Engineer: The target is a bacterial CHRD domain-containing protein, possibly just one domain of it: MTPLPTLFRASLLATAMVFAGCSSTPMMNATPTTMATQTFRATLSAAAEVPSNASPGTGTMEATFDKGSSVLKWRVTYSGLTGPATMAHFHGPAMPGANAGVVVPFPSAASPAEGSATLTPAQVTDLMAGKWYVNIHTAQNPGGEIRGQVLAN

The starting design is a 63-residue minibinder: MELTLLTKTKKGTYFIWQDENGNQYIYTQGKLYIYDKDNKTVKVIDLKSFEQEDIEEVIKELQ

In silico complex, binder last:
Amino acid sequence: MTPLPTLFRASLLATAMVFAGCSSTPMMNATPTTMATQTFRATLSAAAEVPSNASPGTGTMEATFDKGSSVLKWRVTYSGLTGPATMAHFHGPAMPGANAGVVVPFPSAASPAEGSATLTPAQVTDLMAGKWYVNIHTAQNPGGEIRGQVLAN
Amino acid sequence: MELTLLTKTKKGTYFIWQDENGNQYIYTQGKLYIYDKDNKTVKVIDLKSFEQEDIEEVIKELQ
Repeated sequence: MTPLPTLFRASLLATAMVFAGCSSTPMMNATPTTMATQTFRATLSAAAEVPSNASPGTGTMEATFDKGSSVLKWRVTYSGLTGPATMAHFHGPAMPGANAGVVVPFPSAASPAEGSATLTPAQVTDLMAGKWYVNIHTAQNPGGEIRGQVLAN
Repeated sequence: MELTLLTKTKKGTYFIWQDENGNQYIYTQGKLYIYDKDNKTVKVIDLKSFEQEDIEEVIKELQ
């Protein structure tokens, strides 16, 4: 029994500390590259809507957030909707299974649905936390037909 | 009722308001869409050819 072995239990933890410095996260950035940007993806489906629906529609979203300008640029493509898209939005904050109000409207909902917006700090916080979703509305589904959570990739 | 304008497009053809209870009101292409604070309920009202102030009056009359 030794108080030093407890200090060296920090060596078990220091074994963890040895890799904590190396951390499971890559911290070795030799050059500045795209660290000023963050990309996002979403996969849109009717099953992800709240409430869910039977639409055969599917879609994908890609987006890039520029940390320097706070500008988000996005592109959503989709097919198989029950009718023409009437609106498209980002909504938040909400986790999967919950609804939230509109945070950013799309200028057009027709595929490919593209746009850009300058985000507020609160919006960036929610977006980075995975609390935004994107969805497409139709006349048959005015609350939303297909939806996907916006996740950093 | 207090009605806060959250969004207006540069052309004035897309408006989003929120009231003090968190309900949202979206006007575009001659229709007013009304969502509760949980975004679960939708009511759609046909309001062709309305200006921003006229739409706000309609919203306030809905309570």

How does it sit on the target?

Analyst: The structures and binding effects are predictions, not measurements, and may be mistaken. The binder lays its strands across the target. Its T7, Y14 and I16 meet target P105, with I16 also touching V102 and Y14 hydrogen-bonding to H89. Binder I26, T28 and Y33 gather around target M87. Binder Q24 rests on target G101 and hydrogen-bonds to the V102 backbone. Binder Y35 bonds to the backbone of target P142, a residue that binder V42 also touches, while the loop residue N39 lies against target N99 and A100.

Engineer: What happens with Y35->W/D38->E?

Analyst: Y35, on strand 4, makes that bond to target P142, and D38, in a loop, only grazes target N99. The mutant is less likely to bind, by the model, than its parent, the best design so far. It has no reliable pose. Tryptophan may be too bulky here, but the two edits cannot be separated.

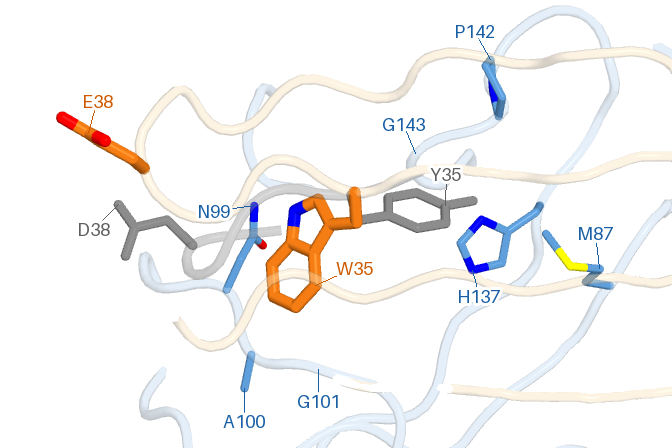
Y35->W/D38->E is overlaid on the parent's pose, with old side chains gray, new ones orange, and target residues, including N99, H137 and P142, blue. Dashes in these pictures mark polar contacts in a single prediction; the text follows the consensus of the predictions, so the two can differ.

Engineer: And Y14->W/N39->T?

Analyst: Both sit in loops, Y14 against target H89 and P105, and N39 against target N99 and A100, with a hydrogen bond to the A100 backbone. This mutant is predicted to bind more weakly. Its placement is uncertain, and either edit could be disrupting a hydrogen bond.

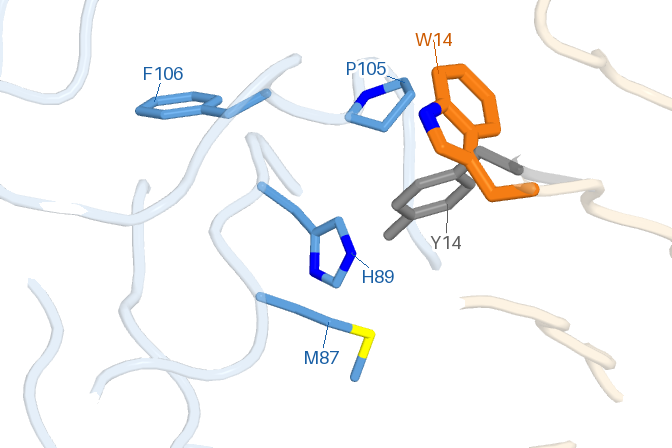
Y14->W is overlaid on the parent's pose beside target H89 and P105.

Engineer: What about Y14->L alone?

Analyst: That replaces the ring on target P105 and the hydroxyl available to H89. By the model, the mutant is less likely to bind. No dependable pose emerges, but leucine's side chain cannot hydrogen-bond, which suggests that hydrophobic bulk alone is not enough here.

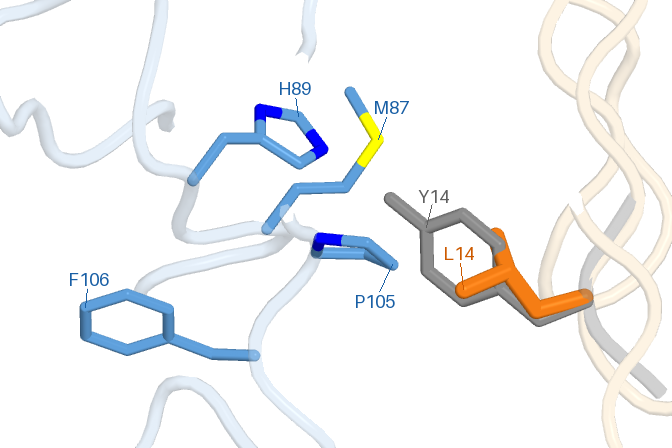
Y14->L is laid onto the parent's pose near target M87, H89 and P105.

Engineer: How does I26->Q fare?

Analyst: I26, on strand 3, presses against target M87. The mutant is predicted to bind more weakly, so the starting design remains the parent. There are no trustworthy new contacts to read, though a polar amide is probably a poor partner for methionine's greasy side chain.

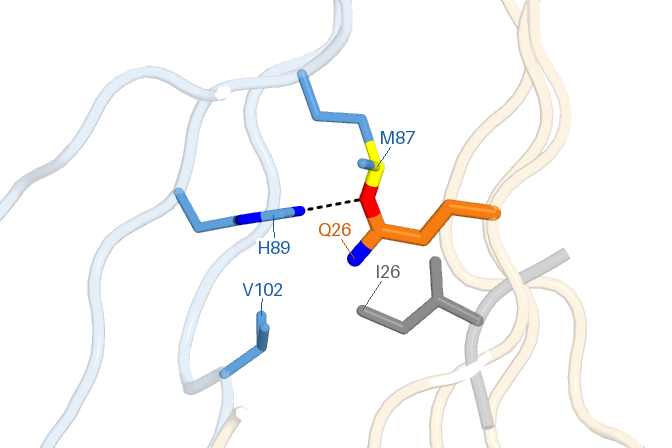
I26->Q is shown with target M87, H89 and V102.

Engineer: What does T41->F do?

Analyst: T41 is a loop residue with no consistent contact with the target. The mutant is predicted to bind far more tightly and becomes the parent. F41 now lies against target P142. Aromatic rings stack well on proline, and the larger side chain probably covers surface that threonine cannot reach.

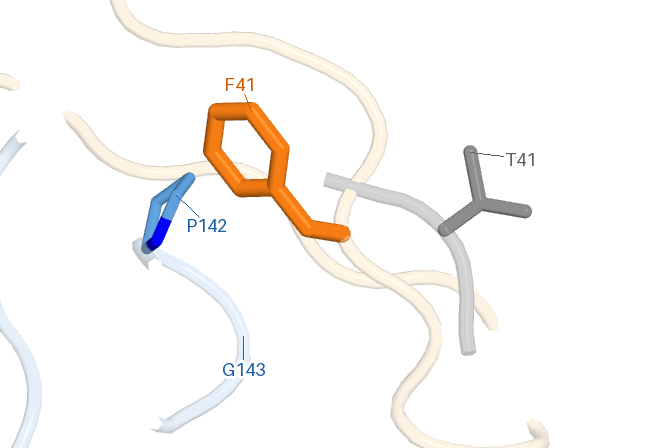
T41->F appears beside target P142 and G143.

Engineer: With F41 in place, what about I16->L?

Analyst: I16, on strand 2, touches target V102 and P105. This mutant is far more likely to bind, by the model, and L16 is carried forward. Leucine keeps only the V102 contact, but others appear elsewhere: binder Y14 packs against target H89, binder Q29 hydrogen-bonds to the target T86 backbone, and binder Y35 packs against target P142. Moving the side chain's branch one carbon outward may let the whole sheet settle better.

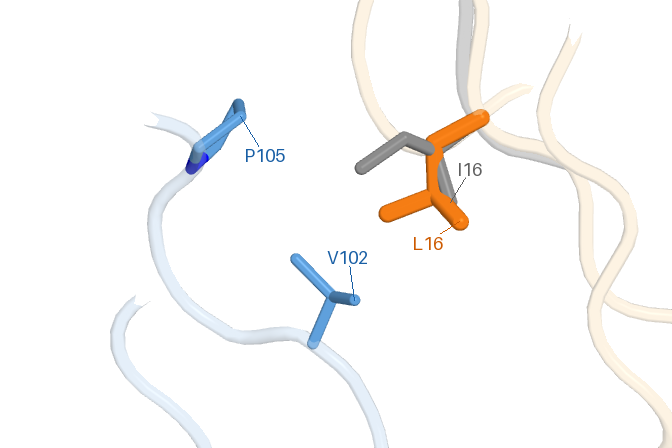
I16->L is shown with target V102 and P105.

Engineer: And N39->G?

Analyst: In this parent, N39 simply rests on target A100. The mutant is predicted to bind about as tightly, so the parent stays. Glycine only skims target N99, A100 and G101. Binder Q24, Y33 and F41 gain packing, while Y14 and Y35 lose some. The asparagine side chain appears dispensable.

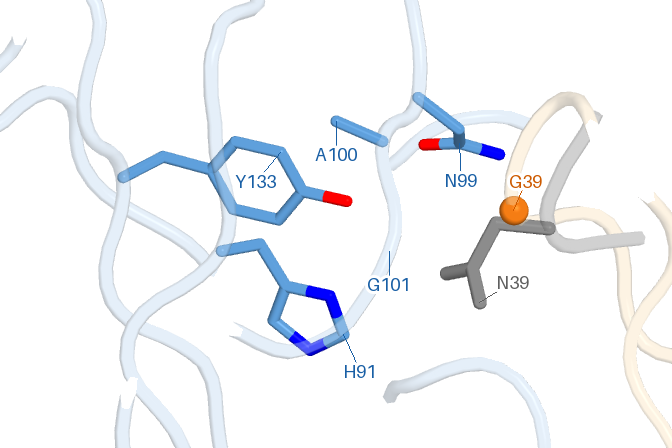
N39->G is shown near target N99, A100 and G101.

Engineer: What comes of Y14->Q/D38->Y?

Analyst: Y14 bonds to target H89 and packs against both H89 and P105, while D38 brushes target N99. The pair is predicted to bind more weakly. Q14 bonds to the target F106 backbone instead, and Y38 still hardly reaches N99. Binder Q24 and Y35 gain packing, but Q29 loses its bond to target T86. Losing Y14 is the likelier cause, given the leucine result, although this mutant does not isolate it.

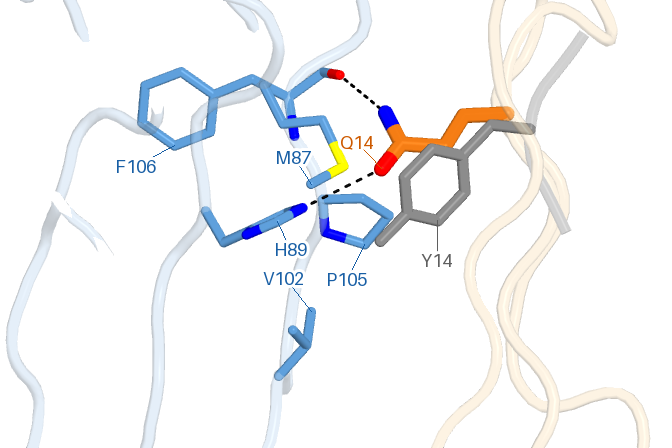
Y14->Q is drawn with target H89, P105 and F106.

Engineer: How about Q24->M?

Analyst: Q24, on strand 3, lies over target G101 and hydrogen-bonds to the V102 backbone. The model makes this mutant far less likely to bind and cannot place it with confidence. Methionine has a similar length but no amide, so the likely cost is leaving a target backbone group without its polar partner.

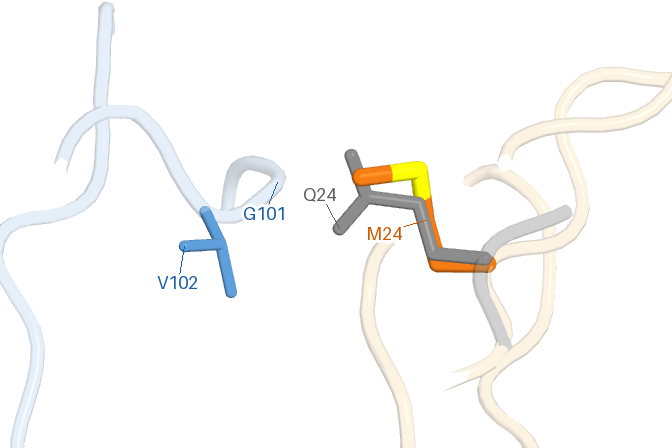
Q24->M is overlaid on the parent's pose beside target G101 and V102.

Engineer: What about Q29->I/D38->Y?

Analyst: Q29 reaches from a loop to bond with the target T86 backbone, and D38 sits at the fringe of target N99. Predicted binding is essentially unchanged, and the parent is kept. I29 makes no lasting contact, and Y38 remains marginal. The T86 bond seems to matter little, unless the two edits offset each other.

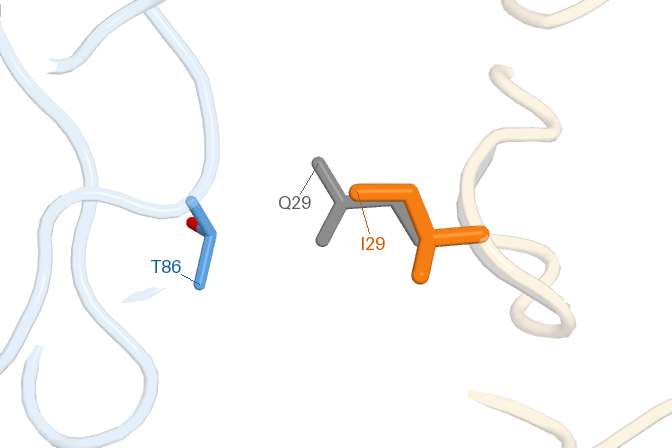
Q29->I is shown with target T86.

Engineer: And Y35->F/N39->G?

Analyst: Y35 both packs against target P142 and bonds to its backbone, and N39 touches target A100. The mutant is about as likely to bind as the parent, by the model, and is not taken forward. F35 meets target H137, and G39 makes only glancing contact. Binder Y33 and F41 add packing around target P142 and G143, while Y14 loses its packing against H89. The Y35 hydroxyl looks expendable, perhaps because the new packing compensates.

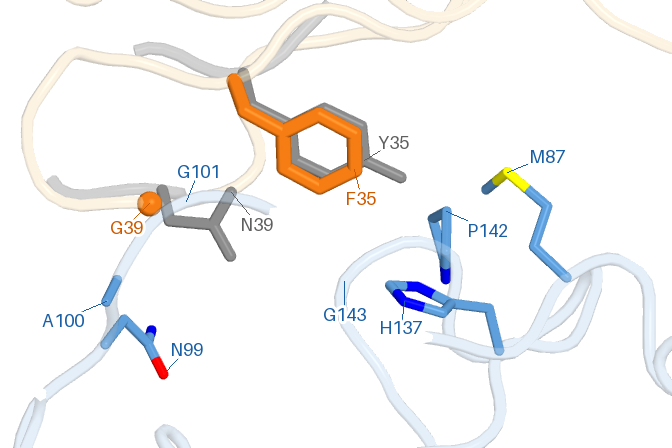
Y35->F/N39->G is drawn with target N99, A100, H137 and P142.

Engineer: What does Y35->I do at that position?

Analyst: It replaces the same tyrosine on target P142, this time ring and all. The mutant is predicted to bind far more weakly. With no credible pose, contacts cannot explain why. One possibility is that isoleucine, which branches right next to the backbone, fits this spot badly.

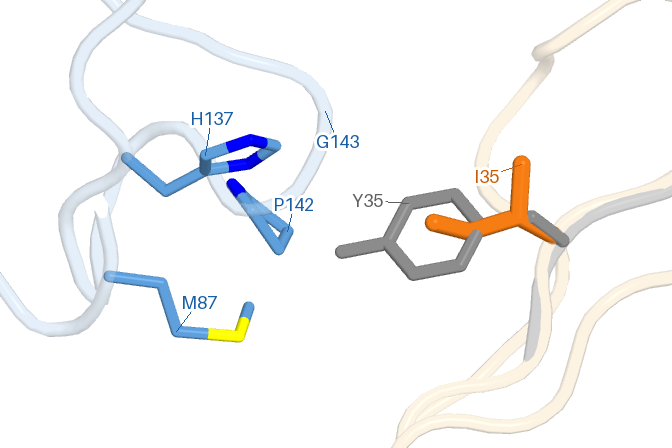
Y35->I is laid onto the parent's pose near target M87, H137 and P142.

Engineer: How does T7->Y/N39->G fare?

Analyst: T7, on strand 1, touches target P105, and N39 rests on target A100. The mutant is predicted to bind more tightly, and both edits pass into the new parent. Y7 lies against P105, and G39 skims the target loop around A100. Binder Q24 and Y33 gain packing and Y14 and Y35 lose some, much as with N39->G alone. Since that edit by itself is neutral on the same parent, the gain probably comes from Y7, whose ring may cover the proline better than threonine does.

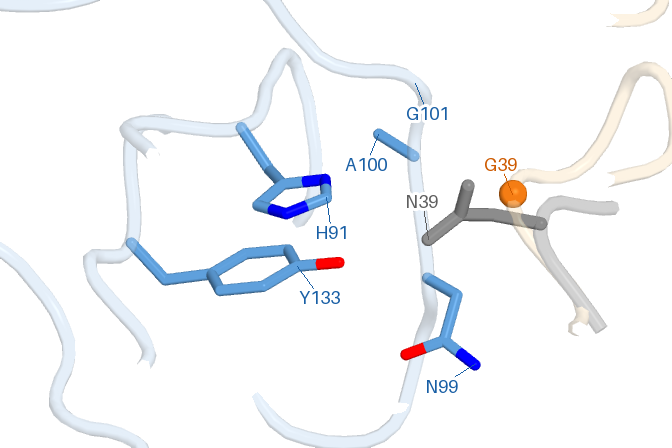
The N39->G edit of this pair appears with target N99, A100 and G101.

Engineer: On that parent, what about Y35->S?

Analyst: Here Y35 has only its hydrogen bond to the target P142 backbone. The mutant is predicted to bind about as tightly, and the parent keeps tyrosine. Serine has no stable contact, so neither the ring nor the bond seems necessary in this setting. That points to shape as isoleucine's problem, although the two mutants have different parents.

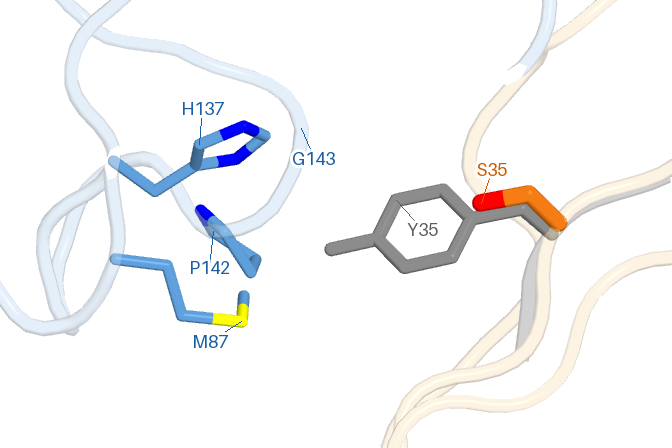
Y35->S is shown near target H137, P142 and G143.

Engineer: And Y35->F/D38->M?

Analyst: Y35 has that same backbone bond, and D38 lightly brushes target N99 and A100. By the model, the likelihood of binding hardly moves, so neither edit is kept. F35 again meets target H137, and M38 stays as peripheral as aspartate. Position 38 probably lies too far out to contribute much.

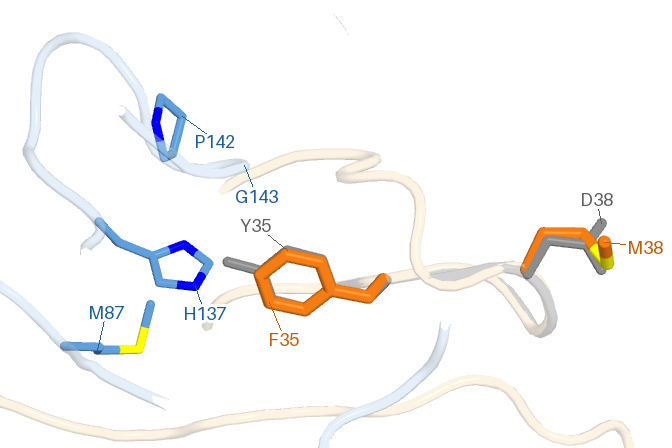
Y35->F/D38->M is drawn with target M87, H137 and P142.

Engineer: What happens with Y7->F?

Analyst: Y7 lies against target P105. The mutant is predicted to bind about as tightly as the parent, which stays. F7 keeps the proline contact, suggesting that the ring does the work and the hydroxyl adds little.

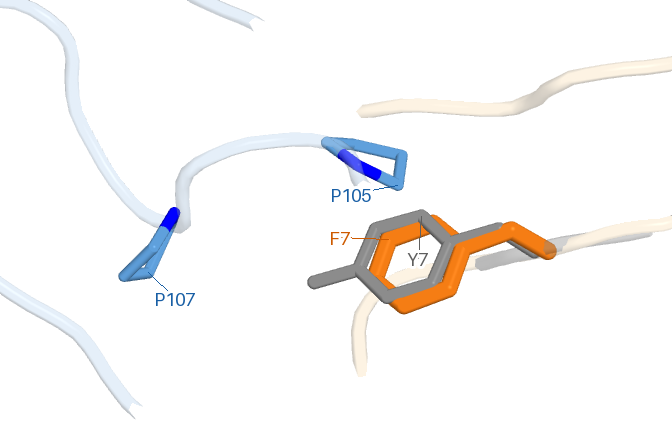
Y7->F appears beside target P105 and P107.

Engineer: What about Y33->E/Y35->F?

Analyst: Y33, on strand 4, spans target M87 and P142, and Y35 bonds to the P142 backbone. This mutant is far less likely to bind, by the model, and has no convincing pose. Y35->F is tolerated in two other mutants, so suspicion falls on Y33->E, though it is not tested alone. It would replace a ring with a negative charge against two nonpolar side chains.

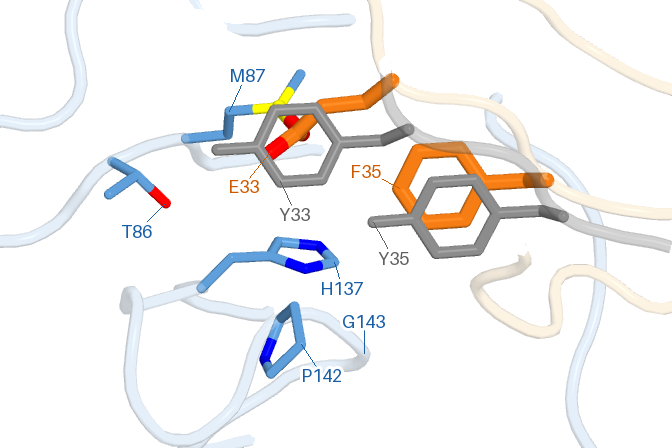
Y33->E/Y35->F is shown with target M87, H137 and P142.

Engineer: Which design ranks highest overall?

Analyst: The one carrying T7->Y/I16->L/N39->G/T41->F, which is predicted to bind far more tightly than the start: MELTLLYKTKKGTYFLWQDENGNQYIYTQGKLYIYDKDGKFVKVIDLKSFEQEDIEEVIKELQ

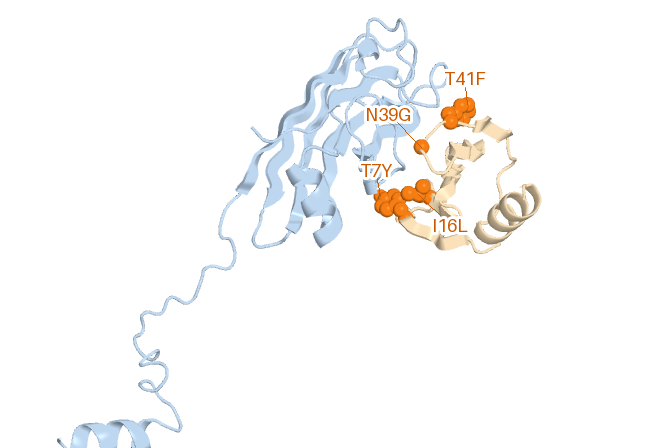
The whole final complex shows the target in pale blue and the binder in pale orange, with side chains that differ from the start as orange spheres.

Engineer: So what does this target want from a binder?

Analyst: The predictions favor aromatic rings on two target prolines: tyrosine or phenylalanine at binder position 7 against P105, and phenylalanine at 41 against P142 and G143. They prefer leucine to isoleucine at 16, against target V102, and favor nonpolar packing around target M87, where binder I26, T28 and Y33 sit. Two polar contacts look worth keeping: binder Q24 to the target V102 backbone, and binder Y14 to target H89, with its ring against M87 and P105.

Binder positions 29, 38 and 39 seem more forgiving, and 35 accepts tyrosine, phenylalanine or serine. The predictions argue against isoleucine at 35, methionine at 24, glutamine at 26 and replacing Y14. From paired edits only, they also cast doubt on glutamate at 33 and tryptophan at 35.